The target is the ribonuclease VapC from Cyanophyceae.

Target sequence: MSYLLDTNILTAILKKNEQITNKLEEVDFIGQEVFISRIAYYESKRGLIYANATRQLSELNEVCTNYKILFLDNLEIFERACEIHLDLKRRGNRLEDADILIAATAIAHGLILVSHDSDMQRVPGISLEDWLQTES

Starting nanobody, numbered sequentially along the chain: DVQLVESGGGLVQPGGSLRLSCAASESIFRYRAMAWYRQGPGEQRELVAVINSSGRTLYADSVKGRFTISRDNAKNMVYLLMSNLRPEDTAVYYCNRQINQPWGQGTQVTVSS

A model of the two together, with the target as the first chain:
Amino acid sequence: MSYLLDTNILTAILKKNEQITNKLEEVDFIGQEVFISRIAYYESKRGLIYANATRQLSELNEVCTNYKILFLDNLEIFERACEIHLDLKRRGNRLEDADILIAATAIAHGLILVSHDSDMQRVPGISLEDWLQTES
Amino acid sequence: DVQLVESGGGLVQPGGSLRLSCAASESIFRYRAMAWYRQGPGEQRELVAVINSSGRTLYADSVKGRFTISRDNAKNMVYLLMSNLRPEDTAVYYCNRQINQPWGQGTQVTVSS
């Protein structure tokens, strides 16, 4: 089993959310791989810079040295992104380009996307988990 | 980047003991499990033992009862105490568990007779 973390999960890690940190420790102990998208890094970092959150910026860098980073560095990611965009547009649905590219990265690498964003369920062919319990 | 350096290997007779050490260049162990792997001649690298940040351990069946993994978080060290060594334990031993961490040089353990 291998996972790709979305921006909202990365944010939860930086806030030391207990549910997320316990799940991460569990998957790590049993040898499952966890990846971070460079896009999720970008989205997290731009928000932290805006907020002048120096401590969390340092923590973001530490987290990213502990997990493998996936880049937008192969054509298949963009081919999947184009297909996702076309399918969503034909169905009258929207996702921002960043979300489409993260989903495309997961699909291209055969990863389970970990996200709290239920709109990701609209992506055709996505394998999705929500580690932040979706019930209120 | 974290640097992982293995040491403590050597030549030992069957039934002997060795203690392997793994030194990390910075204090990132609090988030991650650490592990020992080994690779014998012509074989794939295999997991030997795991220890997580809270001290929970797991061992391969082939070493259970003979090997003990431990860690010292204050010193950024992981250890593997190997007892009652057998010729089939001959391998290069590696410390790792960070997915994006390259493998180190390892430390050779040779159990000969």
């Amino acid at each position: 089993m291998s996972y790709l973390l979305d921006t909202n999960i990365l944010t939860a890690i930086l806030k030391k959310n207990e549910q997320i940190t316990n799940k991460l420790e569990e998957v790590d102990f049993i040898g499952q791989e966890v990846f971070i998208s460079r896009i999720a890094y970008y989205e997290s970092k731009r928000g932290l810079i805006y907020a002048n959150a120096t401590r969390q910026l340092s923590e973001l860098n530490e987290v990213c040295t502990n997990y493998k980073i996936l880049f937008l560095d192969n054509l298949e990611i963009f081919e999947r992104a184009c297909e996702i965009h076309l399918d969503l547009k034909r169905r009258g649905n929207r996702l921002e380009d960043a979300d489409i590219l993260i989903a495309a990265t997961a699909i291209a690498h055969g990863l389970i996307l970990v996200s709290h964003d239920s709109d990701m369920q609209r992506v055709p062919g996505i394998s999705l988990e929500d580690w932040l319990q979706t019930e209120s | 980047d974290v640097q992982l350096v293995e040491s403590g290997g050597g030549l030992v007779q069957p039934g002997g003991s060795l203690r392997l050490s793994c030194a990390a260049s910075e204090s990132i162990f609090r988030y991650r499990a650490m592990a020992w792997y080994r690779q014998g001649p012509g074989e794939q690298r295999e997991l030997v033992a795991v220890i997580n940040s809270s001290g929970r351990t797991l061992y391969a069946d082939s070493v259970k009862g003979r090997f003990t993994i431990s860690r010292d978080n204050a010193k950024n060290m992981v250890y593997l105490l190997m007892s009652n060594l057998r010729p089939e334990d001959t391998a290069v031993y590696y410390c790792n568990r960070q997915i994006n961490q390259p493998w180190g040089q390892g430390t050779q353990v040779t159990v000969s007779s």

All structures here were computed, and each change in binding reflects a prediction of the interface rather than a measurement.

The first variant replaced binder Arg30 with Ser in CDR1 and Arg56 with Tyr in CDR2. Arg30 had formed a salt bridge with target Glu62, while Arg56 paired with target Glu26 and lay against Phe29. The modelled interaction got weaker. No reliable pose emerged, but removing positive charge opposite an acidic surface was a plausible cause.

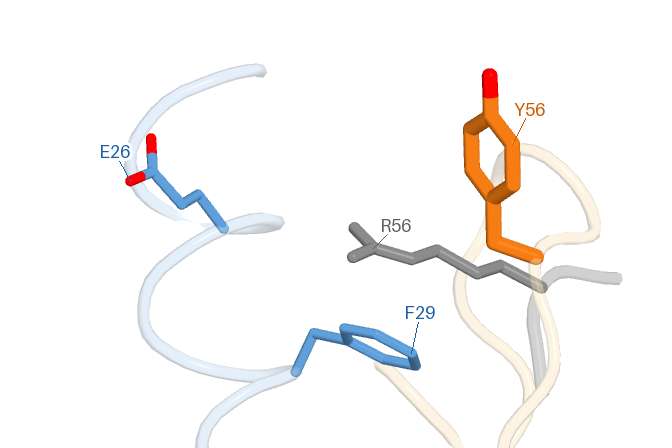
Arg56 to Tyr near target Glu26 and Phe29, with the old side chain gray, the new one orange and target residues blue. In every panel, a dashed line is a polar contact in that particular model; the discussion ignores those that don't recur across predictions.

Asn52 to Glu in CDR2 was paired with Ile99 to Met in CDR3. Asn52 had rested on target Phe29, and Ile99 had no consistent contact. The pair was predicted to impair binding severely, and the binder could not be placed with confidence. The target's nearby acidic residues may have repelled the new glutamate.

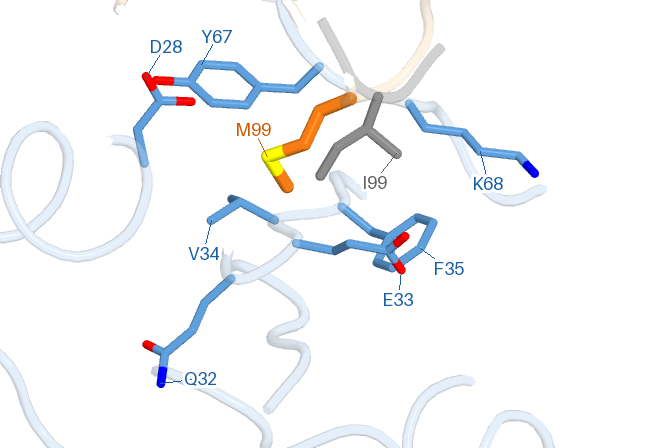
Ile99 to Met near target Gln32, Glu33 and Tyr67.

Next came Ser27 to Tyr, Leu58 to Phe and Asn100 to Thr. Ser27 had no stable partner, Leu58 touched target Phe29, and Asn100 touched target Lys68. Predicted binding was essentially unchanged, so the starting sequence remained the working design. Tyr27 grazed target Glu62, Phe58 stayed on Phe29, and Thr100 met Glu33, suggesting that the added aromatic bulk found little to do.

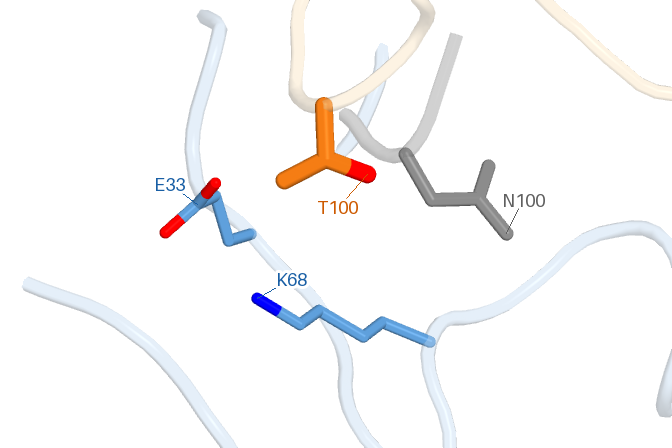
Asn100 to Thr beside target Glu33 and Lys68.

Ser27 to Arg and Leu58 to Lys revisited the unengaged CDR1 serine and the leucine on target Phe29. This variant ranked better and became the working design. Arg27 only brushed target Glu62, while Lys58 kept the ring contact. Added positive charge probably suited the acidic surface, though neither replacement could be credited alone.

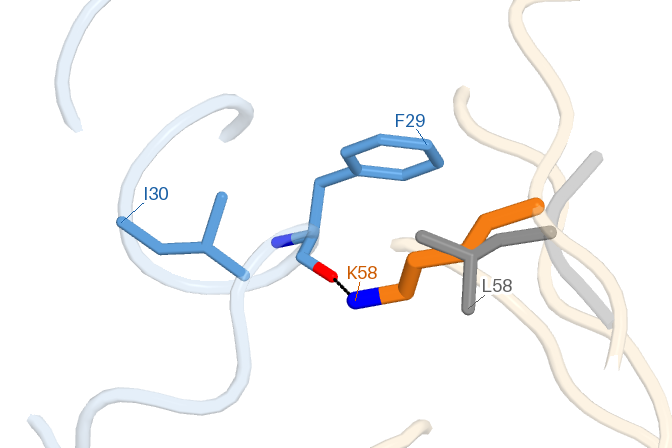
Leu58 to Lys beside target Phe29 and Ile30.

Lys58 to Arg was combined with Ile99 to Gly. Lys58 had lain on target Phe29, and Ile99 by now packed against target Gly31, Gln32 and Glu33. The modelled interaction held about level, and neither replacement was kept. Arg58 added a hydrogen bond to the backbone of target Phe29, while Gly99 only skimmed Glu33 and Lys68, so a gain and a loss may have cancelled.

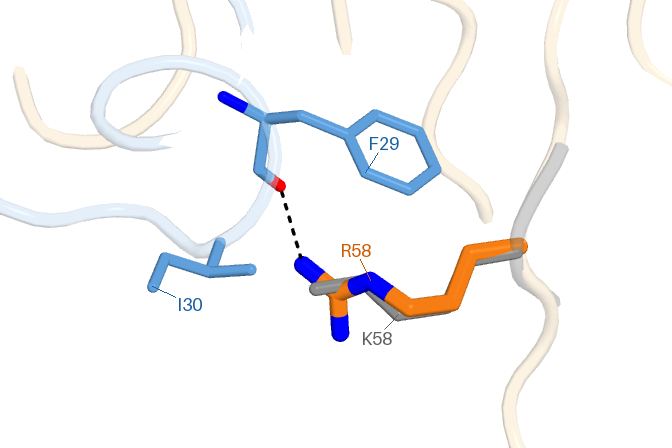
Lys58 to Arg beside target Phe29 and Ile30.

Arg27 to Leu and Arg97 to Asn changed a residue at the fringe of target Glu62 and a CDR3 residue that hydrogen-bonded to and packed on target Asn66. Together they were predicted to destabilize the complex greatly. No dependable pose resulted; the lost charge or the shorter reach toward Asn66 could have been responsible.

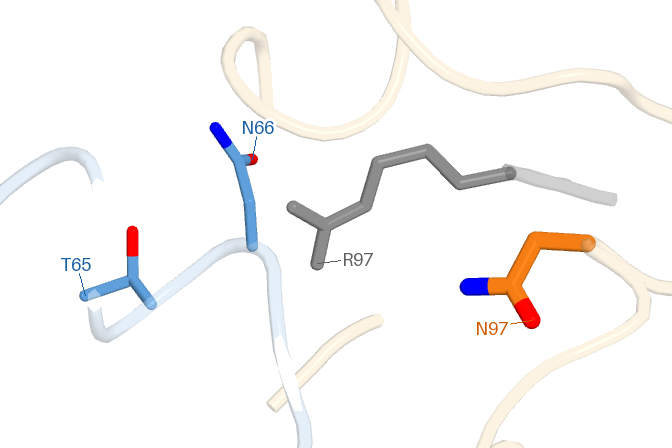
Arg97 to Asn near target Thr65 and Asn66.

Another variant combined Ile28 to Tyr, Arg30 to Pro and Ile99 to Asp. Ile28 had lightly touched target Glu62 and Asn66, Arg30 had grazed Glu25, and Ile99 had covered Gly31 through Glu33. It ranked far worse, with no credible placement. Proline may have distorted CDR1, and aspartate would have brought negative charge close to target Glu33.

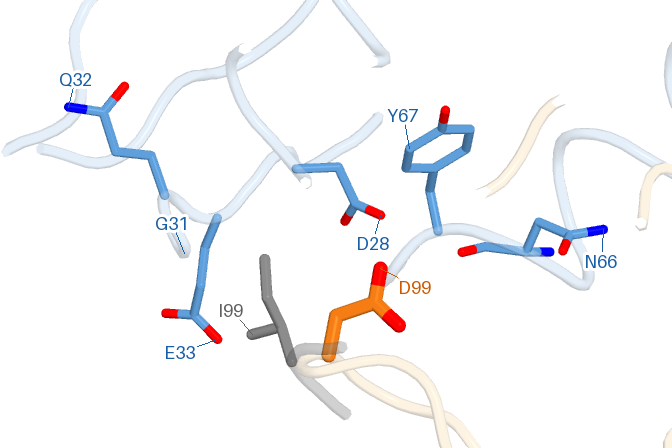
Ile99 to Asp near target Asp28, Gly31, Gln32 and Glu33.

Arg32 to Glu was tested with Arg97 to Asn. Arg32 had formed a salt bridge with target Asp28, packed on Tyr67 and hydrogen-bonded to the backbone of Asn66, the residue Arg97 also held. Predicted binding weakened sharply, leaving the pose unresolved. Reversing the charge opposite Asp28 was a likely cause, although Asn97 had also appeared in an earlier steep loss.

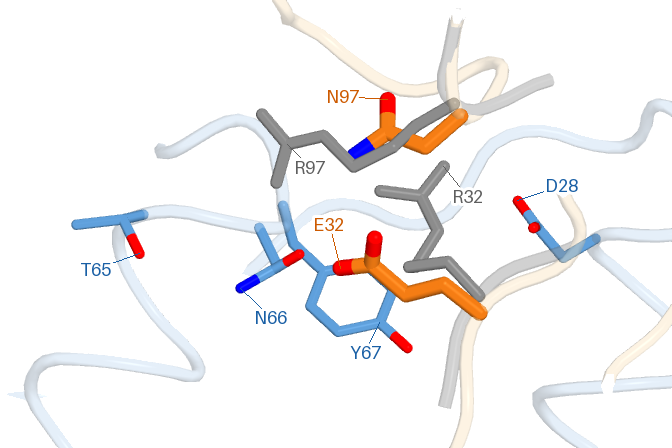
Arg32 to Glu and Arg97 to Asn near target Asp28, Asn66 and Tyr67.

Arg56 to Ala and Ile99 to Leu altered the partner of target Glu26 and Phe29, and the residue covering target Gly31 through Glu33. The variant was predicted to weaken binding. Leu99 preserved the isoleucine's contacts, whereas Ala56 lost the salt bridge and scarcely reached the ring, making position 56 the likelier cause.

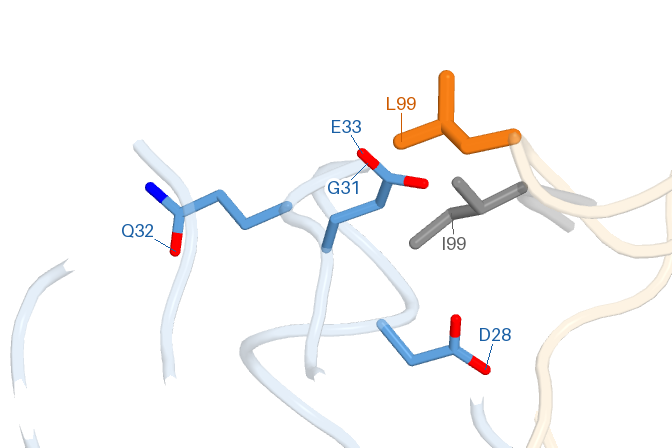
Ile99 to Leu beside target Gly31, Gln32 and Glu33.

In CDR1, Arg30 to Asn accompanied Tyr31 to Ser. The arginine had grazed target Glu25, and the tyrosine had packed on target Thr21. The result ranked worse. Asn30 found no lasting partner, and a new hydrogen bond from Ser31 to target Asn66 apparently did not offset the lost charge or packing.

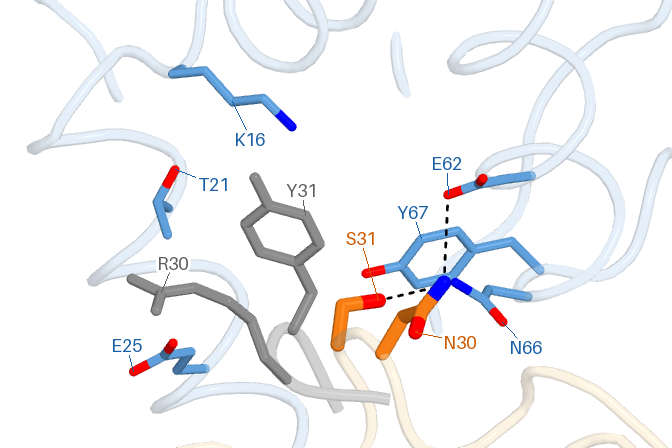
Tyr31 to Ser and Arg30 to Asn near target Thr21, Glu25 and Asn66.

In CDR3, Gln98 to Arg accompanied Ile99 to Asn. Gln98 had only skimmed target Asp28 through Gly31, while Ile99 packed on Gly31 through Glu33. The modelled interaction got stronger, and both replacements entered the working design. Arg98 hydrogen-bonded to the backbone of target Phe29 and Asn99 to that of Gly31, while binder Tyr31 gained contact with target Leu24. Polar side chains seemed well suited to the exposed backbone where this target helix ends.

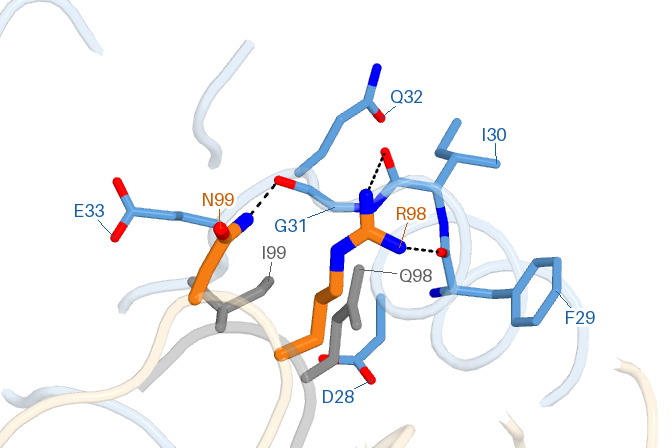
Ile99 to Asn and Gln98 to Arg beside target Phe29, Gly31 and Glu33.

Tyr31 to Gly and Gln101 to Val followed. Tyr31 had packed on target Thr21 and Leu24, and Gln101 had just reached target Lys68. This pair was predicted to impair binding. The pose shifted, leaving Gly31 grazing target Glu25 and Val101 without a steady contact. Arg27 settled on target Glu62, but the binder's own Phe29 left target Glu62, Val63 and Asn66, so lost packing apparently went uncompensated.

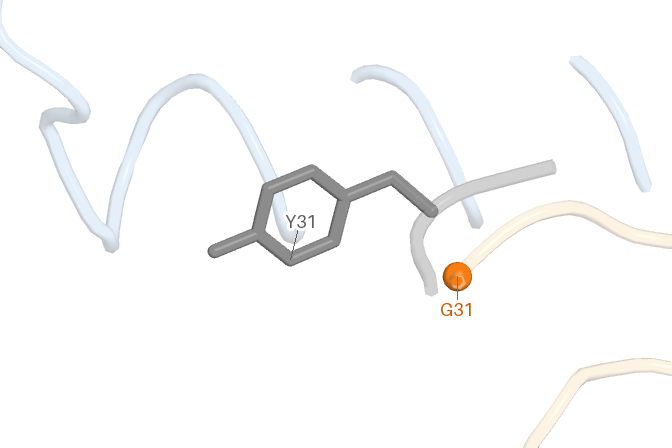
Tyr31 to Gly, with no target residue near enough to be drawn.

Ser54 to Tyr and Arg56 to Tyr changed a CDR2 serine at the edge of target Glu25 and the arginine on target Glu26 and Phe29. The modelled interaction became much weaker, and the pose was uncertain. Losing the salt bridge fitted the earlier results at position 56, and crowding by the new rings may have added to it.

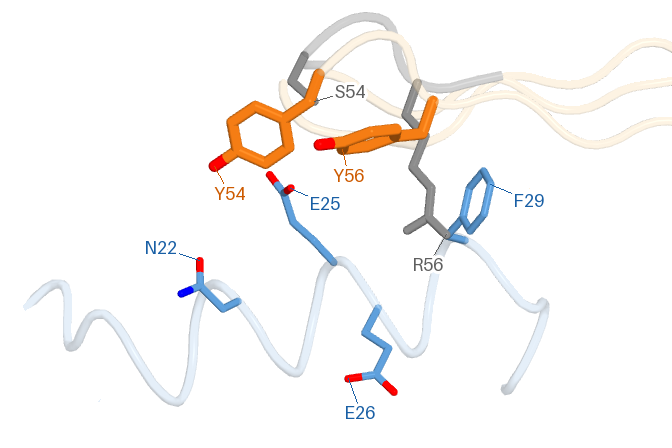
Arg56 to Tyr and Ser54 to Tyr near target Glu25, Glu26 and Phe29.

Tyr31 to Trp enlarged the ring on target Thr21 and Leu24, while Arg97 to Pro replaced a hydrogen-bond donor to target Asn66. The combination was predicted to destabilize the complex. Pro97 had no consistent contact, and Trp31 moved onto target Glu62 and Val63 as binder Phe29 lost its packing there. The tryptophan may simply have displaced its neighbor.

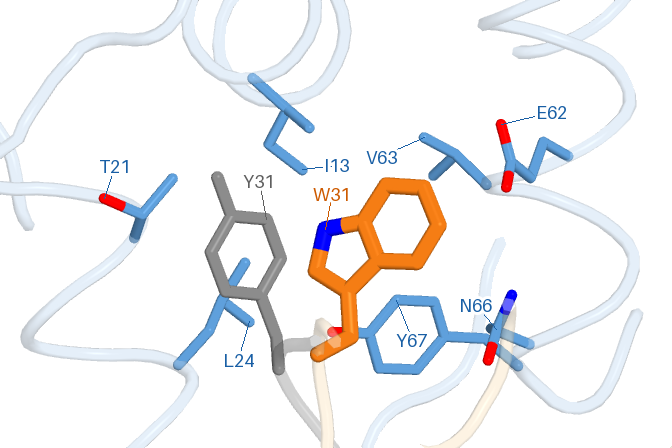
Tyr31 to Trp near target Leu24, Glu62 and Val63.

Tyr31 to Ile was paired with Ala33 to Leu. Tyr31 had touched target Thr21 and Leu24; Ala33 had packed on target Phe29 and hydrogen-bonded to Asp28 through its backbone. The variant ranked much worse and gave no trustworthy pose. Leucine was probably too large for such a close approach to the helix, though Ile31 may have contributed.

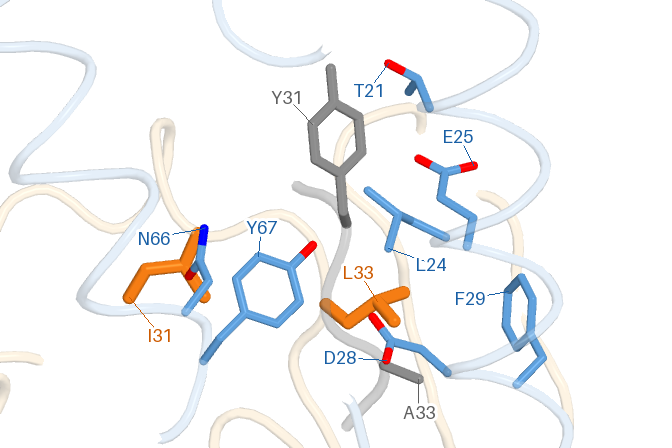
Ala33 to Leu and Tyr31 to Ile near target Leu24, Asp28 and Phe29.

Ser53 to Arg and Ser54 to Tyr replaced serines that both lightly touched target Glu25. Predicted binding was greatly impaired, with no well-defined complex. Positive charge was evidently not enough, perhaps because this CDR2 turn had little room for large side chains.

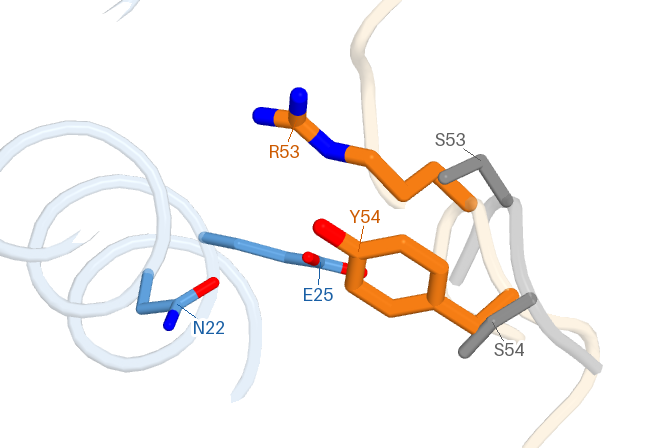
Ser54 to Tyr and Ser53 to Arg near target Asn22 and Glu25.

Arg27 to Ser was combined with Tyr31 to Gly and Gln101 to Val. Arg27 now formed a salt bridge with target Glu62, Tyr31 packed on Thr21 and Leu24, and Gln101 grazed Lys68. The variant was predicted to strengthen binding and became the working design. In a shifted pose, Ser27 hydrogen-bonded to target Glu62, and Gly31 skimmed Thr21 and Glu25. Val101 packed on target Asn66, Tyr67 and Lys68, making a backbone-to-backbone hydrogen bond with Asn66. Binder Phe29 again lost its packing, but Arg32, Ser53 and Lys58 gained hydrogen bonds to target Tyr67, Glu25 and the Phe29 backbone, respectively. Because the same Gly31 and Val101 had ranked worse alongside Arg27, the return to serine made the difference in this setting, perhaps by letting the binder settle closer.

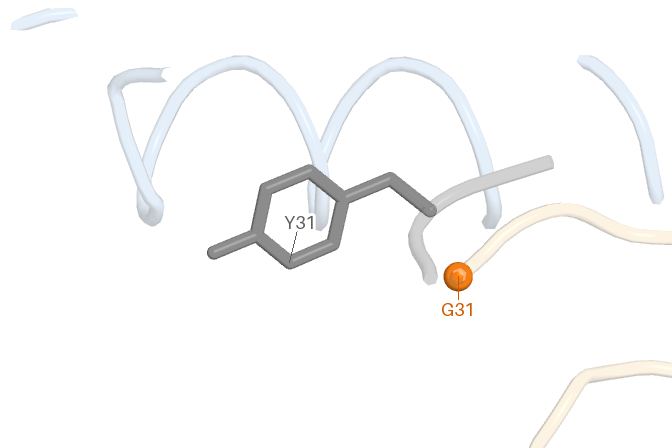
Tyr31 to Gly, with no target residue within drawing range.

That variant was the best overall, ranking far better than the start with a moderately confident predicted interface. It carried Tyr31 to Gly, Leu58 to Lys, Gln98 to Arg, Ile99 to Asn and Gln101 to Val.

Final sequence: DVQLVESGGGLVQPGGSLRLSCAASESIFRGRAMAWYRQGPGEQRELVAVINSSGRTKYADSVKGRFTISRDNAKNMVYLLMSNLRPEDTAVYYCNRRNNVPWGQGTQVTVSS

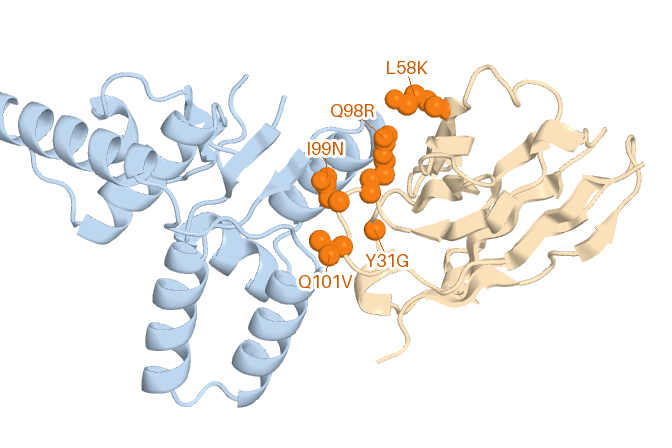
The final complex, with the target pale blue, the binder pale orange and side chains that differ from the start as orange spheres.

The predictions favored a binder that surrounded target Phe29 with Ala33, Val50, Asn52, Arg56 and Lys58, and met the acidic helix with Arg32 at Asp28 and a small hydrogen-bonding Ser53 at Glu25. In CDR3, they favored polar side chains at 98 and 99 to engage the target backbone at Phe29, Gln32 and Val34. Compact Val101 against target Asn66 through Lys68 was favored together with small residues at both 27 and 31.

Every variant that replaced Arg30, Arg56 or Arg97, introduced an acidic residue or proline, or added bulk at 33, 53 or 54 ranked worse. Those replacements always came with others, so they are changes to avoid provisionally rather than individually established causes.